Nanobody substitutions against a ferrous iron transporter FeoA-like domain-containing protein, trial by trial

The target is the ferrous iron transporter FeoA-like domain-containing protein from Bacillaceae.

Target sequence: MKLNLAQCRVGEKVRVKSLHMNENKQRRLMDMGLLPGTVLEVSRIAPFGDPMAIKVRGFQMSFRKKEAEEILVEFVK

Starting nanobody, numbered sequentially along the chain: QVQLVETGGGLVQAGGSLRLSCAASGRTFSIDSMAWFRQAPGTEREFVALIFRDGITDYADSVKGRFVISRDNDKNMAYLQMNSLKSEDTAIYYCGALRTDSVGFYTEQRGYDYWGQGTQVTVSS

Computed backbone of the complex, before any changes:
Amino acid sequence: MKLNLAQCRVGEKVRVKSLHMNENKQRRLMDMGLLPGTVLEVSRIAPFGDPMAIKVRGFQMSFRKKEAEEILVEFVK
Amino acid sequence: QVQLVETGGGLVQAGGSLRLSCAASGRTFSIDSMAWFRQAPGTEREFVALIFRDGITDYADSVKGRFVISRDNDKNMAYLQMNSLKSEDTAIYYCGALRTDSVGFYTEQRGYDYWGQGTQVTVSS
Repeated sequence: MKLNLAQCRVGEKVRVKSLHMNENKQRRLMDMGLLPGTVLEVSRIAPFGDPMAIKVRGFQMSFRKKEAEEILVEFVK
Repeated sequence: QVQLVETGGGLVQAGGSLRLSCAASGRTFSIDSMAWFRQAPGTEREFVALIFRDGITDYADSVKGRFVISRDNDKNMAYLQMNSLKSEDTAIYYCGALRTDSVGFYTEQRGYDYWGQGTQVTVSS
């Protein structure tokens, strides 16, 4: 079963496995430090699951639900 | 390739209301998020509210319950209804727009591609 970022809850820490959005968006995220192997923490989810925010190395990023669905992750203990 | 113009600012007494408007022109089909930010003297521009093309919204904690953002996609307008205004709301209010191919920074000024000139809101006691 593939786990994506949109399935995560506030407070969960996950590691990015892969990015599946279009190449332009992938490049922007990778340039900002969201790479395969990066550990992130889900910090906020709006009432209907859209948008959501994560923390990466002390800064915050936000995603629409469709964007988060394109980021495959795995839980970090 | 997108121009934004804010209107509706002014002087208002505490407890009062104002409605800001942001008109977008140019290549407006490429805009997804429209947002309001504000800047008081001596501070950095801070997030107030955003609305995506599909109507999903988000708000800064400091304005939740008092401000309502809306948009008219056909007219390429965004609106900020500001109620129960406080002196702390005094600032220049800026409209920002983010393209549909952007990602990652919806509540931060660095994520927005286009900005208006700003409109002053002054809340007197």

Every structure and every binding outcome described here was computed; none was measured at the bench.

Trial 1 was Gly104Thr, in the binder's CDR3 loop, and the modelled interface deteriorated sharply. Gly104 had paired backbone to backbone with the target's Ser62, on a strand. With threonine there, the model could no longer place the residue reliably, so no replacement contact could be read. The likely reason is size: glycine has no side chain, and threonine brings bulk to a spot where the backbone itself did the work. The working design stayed as it was.

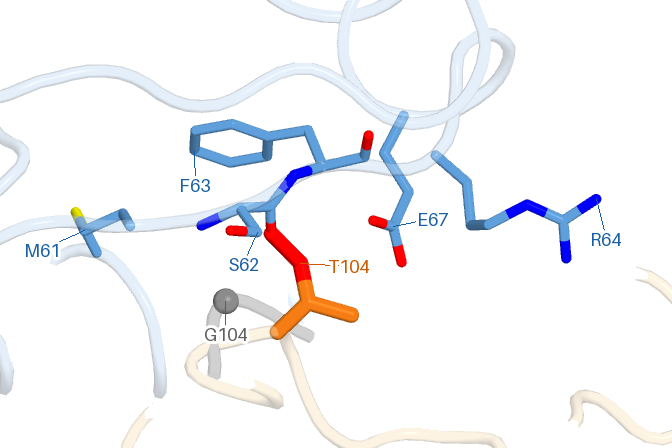
Close-up of Gly104Thr, with the old side chain in gray, the new one in orange and the target's Met61, Ser62, Phe63, Arg64 and Glu67 in blue. Each close-up shows one of several predicted models, with close polar atoms joined by dashes; the discussion ignores those that don't recur across predictions.

Trial 2 combined Thr57Arg in CDR2 with Ser102Lys and Glu108Lys in CDR3, and the predicted binding held about level. Ser102 had hydrogen-bonded to the target's Arg28; Lys102 only grazed Lys25, Arg28 and Glu67. Lys108 settled against Gln60, which Glu108 had merely brushed, while Arg57 found no lasting partner. The backbone of the binder's Asp101 also gained a hydrogen bond to Arg28. These gains and losses may have offset one another, but the trial can't separate the three substitutions. None was carried forward.

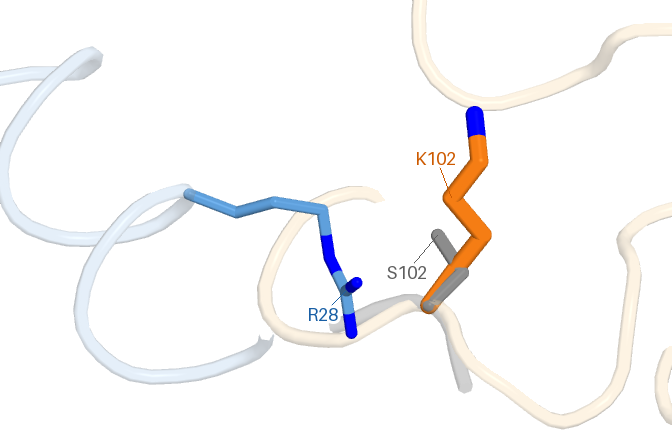
Close-up of Ser102Lys, with the target's Arg28.

Trial 3 was Tyr106Gly, in CDR3, and the variant was predicted to bind far more weakly. Tyr106 had been a busy residue: it lay against the target's Ser62, Phe63, Arg64 and Glu67, hydrogen-bonded to Glu67, and used its backbone to hydrogen-bond to Ser62. Glycine's position could not be modelled with confidence. It offers neither an aromatic ring nor a polar side-chain group, which probably accounts for the loss. The working design kept Tyr106.

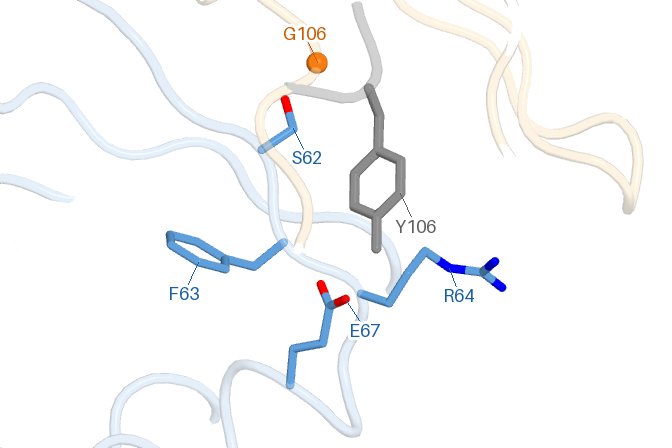
Close-up of Tyr106Gly, with the target's Ser62, Phe63, Arg64 and Glu67.

Trial 4 was Gly104Arg, and again the modelled interface deteriorated sharply. The backbone pairing with the target's Ser62 was the contact at stake, and the arginine had no dependable placement. As with threonine, the added bulk is the simplest suspect; arginine's positive charge is also an awkward fit with the target's Lys25 and Arg28 in the neighborhood. Gly104 was retained.

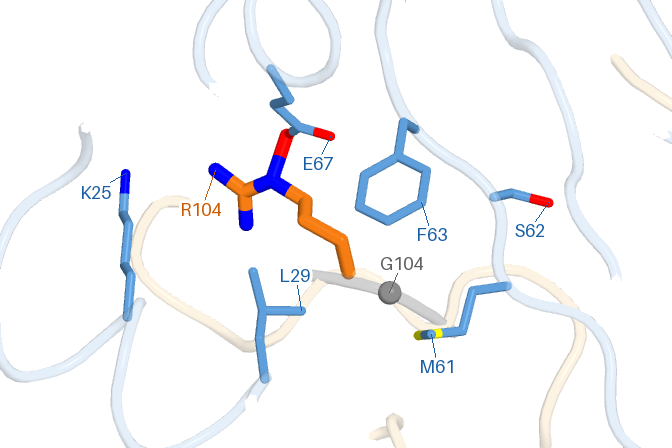
Close-up of Gly104Arg, with the target's Lys25, Leu29, Met61, Ser62, Phe63 and Glu67.

Trial 5 was Phe52Asp, in CDR2, and predicted binding became much weaker. Phe52 had rested against the target's Pro51 and Arg64. An aspartate might look attractive beside Arg64, but the model gave it no trustworthy position. The inference is that this spot relied on a broad, greasy ring, which a small charged group can't replace. Phe52 stayed in the working design.

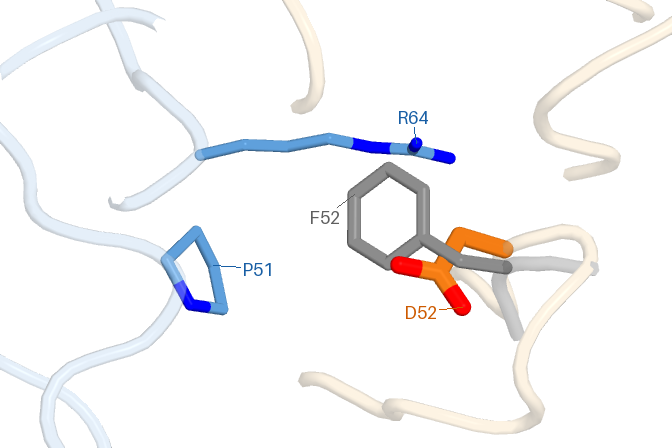
Close-up of Phe52Asp, with the target's Pro51 and Arg64.

Trial 6 was Gly104Glu, and the variant was predicted to bind more weakly, though the drop was less severe than with threonine or arginine. Once more the residue that had paired with the target's Ser62 through its backbone could not be placed confidently. Three quite different side chains had now failed to match glycine in the predictions, which points to bulk more than to any one charge. The contacts don't show why glutamate fared less badly. The substitution was dropped.

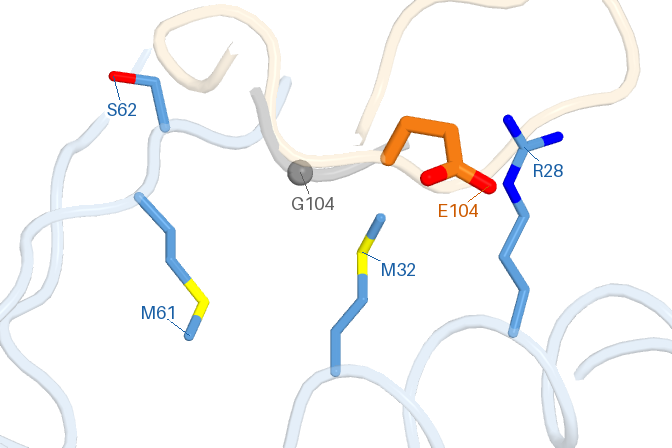
Close-up of Gly104Glu, with the target's Arg28, Met32, Met61 and Ser62.

Trial 7 was Tyr106Ala, and the modelled interface deteriorated, by less than it had with glycine. Alanine has only a methyl group to set against the target's Ser62, Phe63, Arg64 and Glu67, and no means of keeping the side-chain hydrogen bond to Glu67. Its own position was uncertain in the model. Losing the ring and its polar group is again the probable cause. Tyr106 remained.

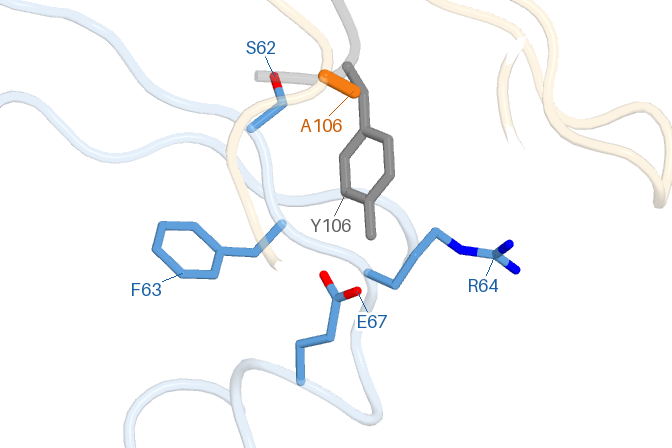
Close-up of Tyr106Ala, with the target's Ser62, Phe63, Arg64 and Glu67.

Trial 8 was Glu108Asp, near the end of CDR3, and predicted binding was essentially unchanged. Glu108 had only skimmed the target's Gln60, and the shorter aspartate lost even that. Since the charge was the same and the original contact was slight, there was probably little to lose. The working design was left alone.

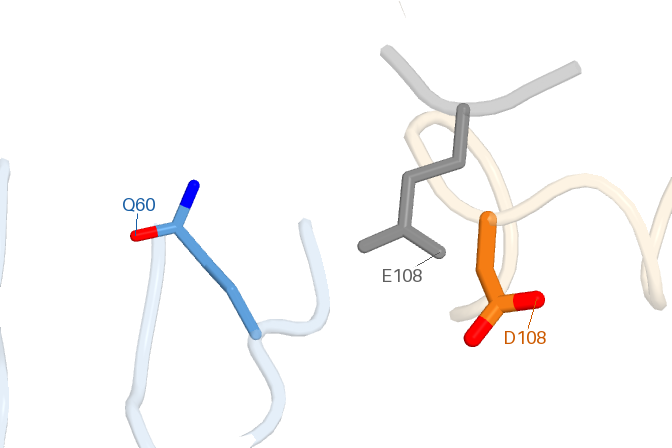
Close-up of Glu108Asp, with the target's Gln60.

Trial 9 combined Ser30Asn in CDR1, Ile56Asp in CDR2 and Asp101Ser in CDR3, and the variant was predicted to bind more weakly. On paper Asp56 gained something, a salt bridge with the target's Arg64, where Ile56 had lightly touched Asp50, Pro51 and Arg64. The binder's Arg110 also came to rest against Met32. Against that, Tyr106 lost its backbone hydrogen bond to Ser62. Asp56 also put a negative charge near the target's own Asp50, a possible cost. Position 30 touched nothing before or after, and Ser101 only brushed Lys25. The blame can't be assigned to one substitution, and all three were discarded.

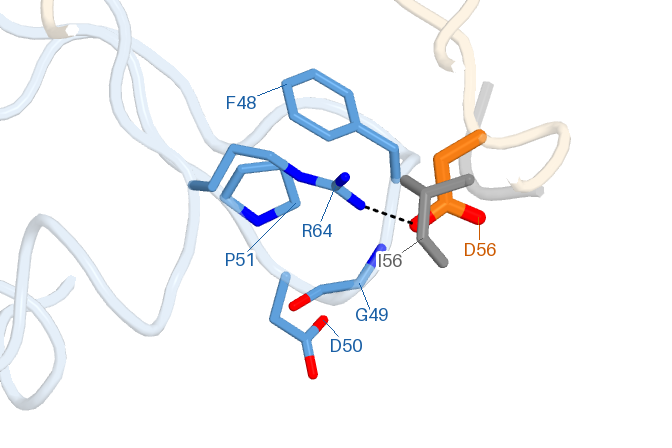
Close-up of Ile56Asp, with the target's Phe48, Gly49, Asp50, Pro51 and Arg64.

Trial 10 was Asp54Trp, in CDR2, and the modelled interface deteriorated sharply. Asp54 had formed a salt bridge with the target's Arg64. Tryptophan carries no charge to answer that arginine and is far larger, and the model could not settle on a place for it. Loss of the charge pair is the likeliest explanation. Asp54 was kept.

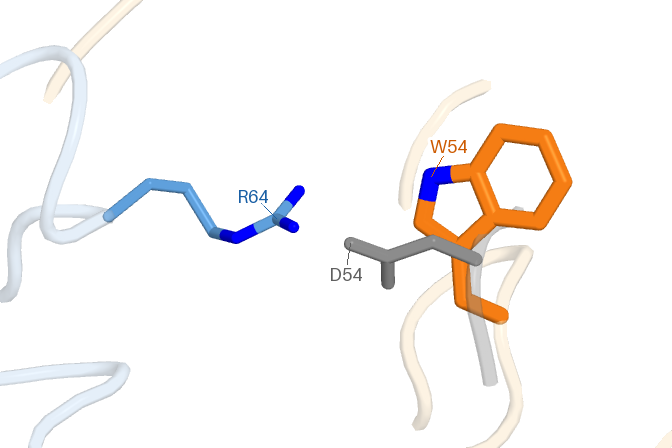
Close-up of Asp54Trp, with the target's Arg64.

Trial 11 was Phe105His, in CDR3, and the modelled interface improved. Phe105 had lain against the target's Met32 and Met61; His105 kept only Met32. Elsewhere, Ser102 lost its hydrogen bond to Arg28, and two like-charge approaches appeared: the binder's Lys64 near the target's Arg44, and its Arg99 near Arg28. That list doesn't explain a gain. One tentative reading is that histidine keeps an aromatic ring while adding polarity, which may suit a site with both greasy and polar surface. His105 became part of the working design.

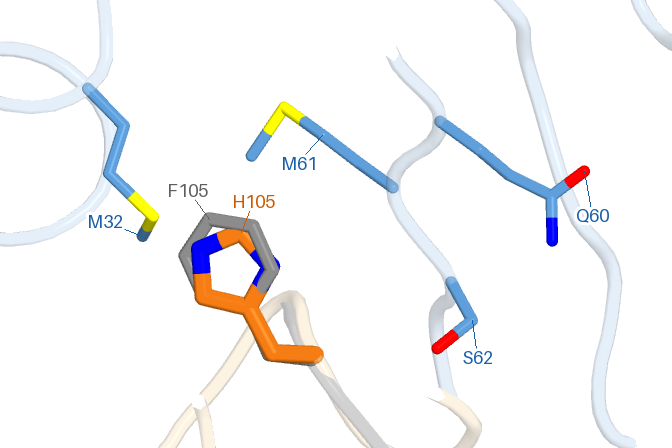
Close-up of Phe105His, with the target's Met32, Gln60, Met61 and Ser62.

Trial 12 was Phe52Gln, tested on the design carrying His105, and predicted binding became much weaker. The residue facing the target's Pro51 and Arg64 again lost its reliable placement. Glutamine is uncharged, so the failure of aspartate here was probably not about charge alone; what both lack is the hydrophobic ring. Phe52 stayed.

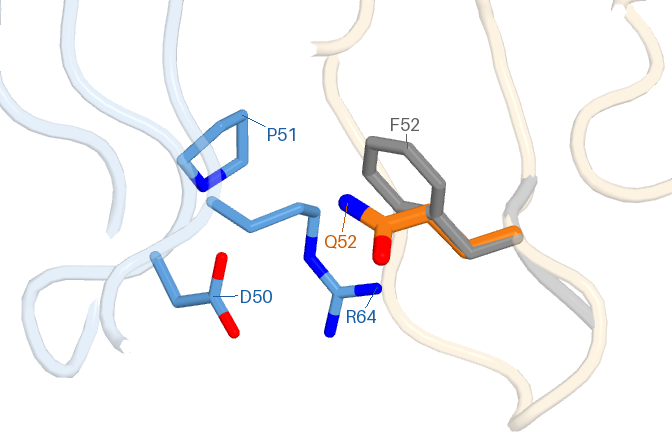
Close-up of Phe52Gln, the variant laid onto the earlier design's pose, with the target's Asp50, Pro51 and Arg64.

Trial 13 was Tyr106Ile, and the variant was predicted to bind far more weakly. Isoleucine is bulky and greasy, yet it could not be confidently positioned against the target's Ser62, Phe63, Arg64 and Glu67. Hydrophobic bulk alone was evidently not enough in the model, which suggests that tyrosine's ring and polar group both matter. The working design did not change.

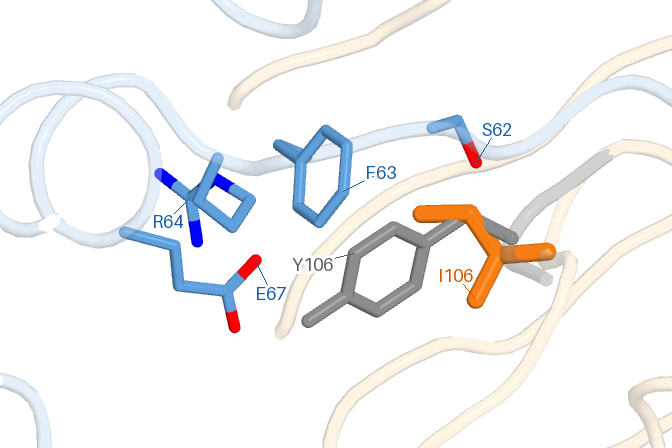
Close-up of Tyr106Ile, the variant laid onto the earlier design's pose, with the target's Ser62, Phe63, Arg64 and Glu67.

Trial 14 combined Asp101Ser, Gly104Ser and His105Phe, all in CDR3, and the modelled interface deteriorated sharply. In the working design Asp101 had made a salt bridge with the target's Arg28 as well as a backbone hydrogen bond to it, Gly104 had paired with Ser62, and His105 had rested on Met32. None of the three new residues could be placed with confidence. Losing the negative charge opposite Arg28 may have contributed, as may the side chain added at 104, but the trial doesn't isolate either. All three were rejected.

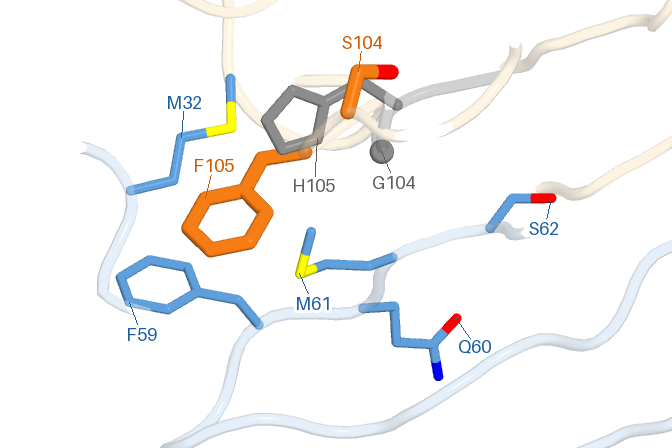
Close-up of Gly104Ser and His105Phe, with the target's Met32, Phe59, Gln60, Met61 and Ser62.

Trial 15 was Ser33Thr, in CDR1, and the variant was predicted to bind more tightly. Neither serine nor threonine at 33 touched the target. Farther away, Glu108 came to rest against Gln60, the binder's Lys64 no longer sat near the target's like-charged Arg44, and Val103 lost its contact with Glu67. Relief of that like-charge approach might have helped, but the contacts give no firm explanation for the gain. Thr33 joined His105 in the working design.

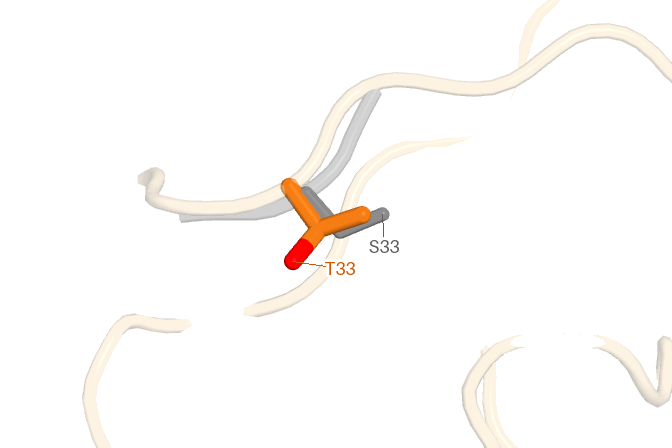
Close-up of Ser33Thr, with no target residue close enough to be drawn.

Trial 16 combined Tyr59Thr in CDR2 with Ser102Thr and Glu108Lys in CDR3, and predicted binding became much weaker. The listed contacts hardly hint at it: Thr59 skimmed the target's Arg44 much as Tyr59 had, Thr102 brushed Lys25, Arg28 and Glu67, and Lys108 still lay against Gln60. Val103 even regained Glu67. The one unfavorable sign was the binder's Lys64 returning to the vicinity of Arg44, which seems too little to explain so large a loss. No single substitution can be blamed, and none was kept.

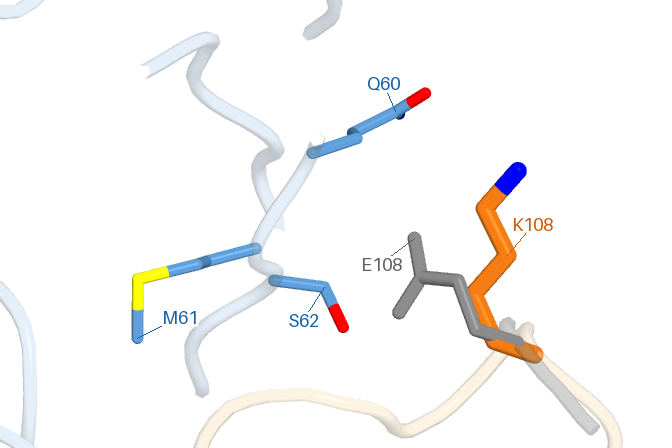
Close-up of Glu108Lys, with the target's Gln60, Met61 and Ser62.

Trial 17 was Thr107Phe, in CDR3, and the predicted binding stayed about where it was. Thr107 had hydrogen-bonded to the target's Gln60; Phe107 gave that up and lay against Pro51 and Ser62 instead. Asp101 lost its backbone hydrogen bond to Arg28, Glu108 left Gln60, and Lys64 again neared Arg44. A polar contact was apparently exchanged for a hydrophobic one, with side losses that may have cancelled any benefit. Thr107 remained in the working design.

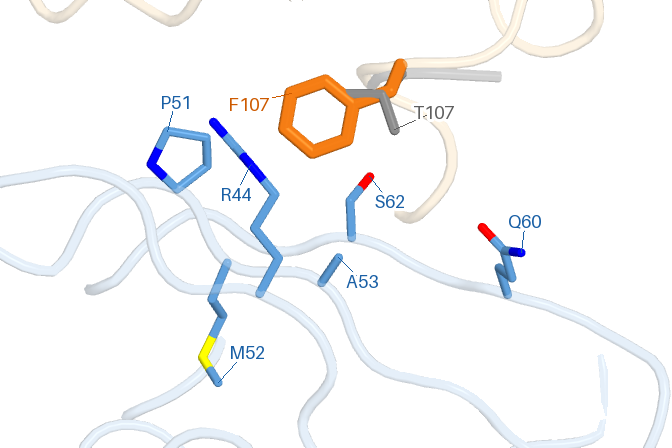
Close-up of Thr107Phe, with the target's Arg44, Pro51, Met52, Ala53, Gln60 and Ser62.

Trial 18 was His105Asn, and the modelled interface deteriorated sharply. In the working design His105 had lain against the target's Met32 and Met61, and its side chain had hydrogen-bonded to the backbone of Gln60. Asn105 kept Met32 and gained a backbone-to-backbone hydrogen bond with Ser62, but lost the other two contacts. Thr107 and Glu108 also let go of Gln60, while Val103 gained Glu67. Asparagine is polar but has no aromatic ring, a likely handicap beside methionines. His105 was retained.

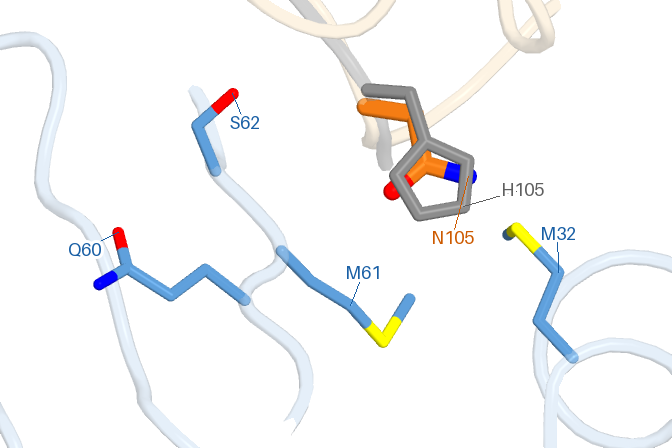
Close-up of His105Asn, with the target's Met32, Gln60, Met61 and Ser62.

Trial 19 combined Phe29Ser in CDR1 with Thr100Pro and Thr107Phe in CDR3, and the modelled interface improved. Phe107 again swapped the hydrogen bond to the target's Gln60 for contact with Pro51 and Ser62. Pro100 lightly touched Lys25, and position 29 reached nothing. Val103 regained Glu67, Gly104 added a backbone hydrogen bond to Ser62, and Glu108 lost Gln60. Because Thr107Phe alone had made no difference, the gain probably depended on Phe29Ser, Thr100Pro or the combination, though the contacts can't say which. All three were carried forward.

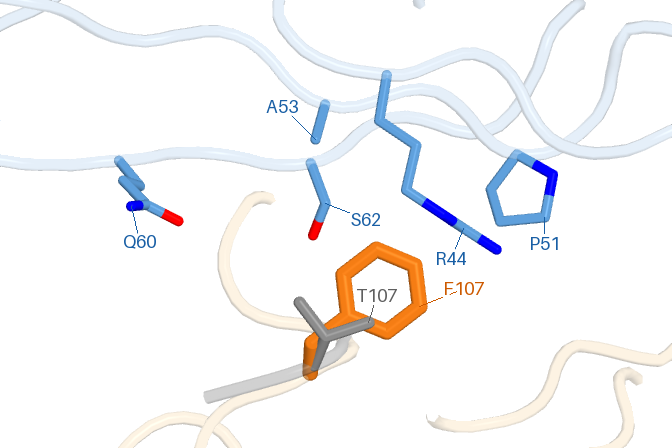
Close-up of Thr107Phe, with the target's Arg44, Pro51, Ala53, Gln60 and Ser62.

The best design overall was therefore the one from trial 19, carrying Phe29Ser, Ser33Thr, Thr100Pro, Phe105His and Thr107Phe, and it was predicted to bind far more tightly than the starting nanobody.

Best design: QVQLVETGGGLVQAGGSLRLSCAASGRTSSIDTMAWFRQAPGTEREFVALIFRDGITDYADSVKGRFVISRDNDKNMAYLQMNSLKSEDTAIYYCGALRPDSVGHYFEQRGYDYWGQGTQVTVSS

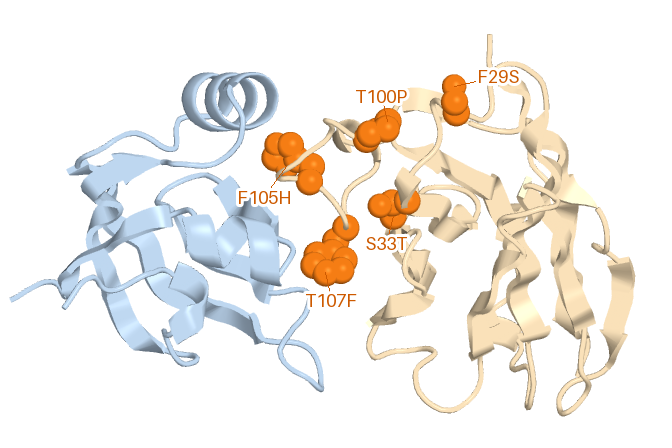
The whole final complex, with the target in pale blue, the binder in pale orange and the side chains that differ from the start as orange spheres.

As for what this target wants from a binder, the predictions favor a CDR3 that runs its backbone along Ser62. Position 104 should stay glycine: threonine, arginine and glutamate each hurt alone, and serine appeared only in a losing combination. Position 106 wants tyrosine, whose ring covers Ser62, Phe63 and Arg64 and which also hydrogen-bonds to Glu67; glycine, alanine and isoleucine all fell short. At 105, histidine did better than phenylalanine or asparagine, which favors a side chain both aromatic and polar near Met32.

In CDR2, position 52 calls for a hydrophobic ring against Pro51 and Arg64, since aspartate and glutamine both failed there. Position 54 favors a negative charge for Arg64, though only tryptophan was tried in its place. Asp58 bridged Arg44 in the best design, but it was never varied, so its importance is only inferred.

Other positions are less settled. Asp101 sat well beside Arg28, and serine there appeared only in losing combinations. Phenylalanine at 107 was neutral alone and part of a winning set. Position 108 tolerated aspartate, while lysine there was seen only in mixed company. Thr33, Ser29 and Pro100 came with gains that their own contacts don't explain.

What to avoid, on these predictions, is any side chain at 104, loss of the rings at 52 and 106, and loss of the negative charge at 54. With Lys25, Arg28, Arg44 and Arg64 all in the site, extra positive charge on the binder also looks like a risk, although no trial tested that cleanly.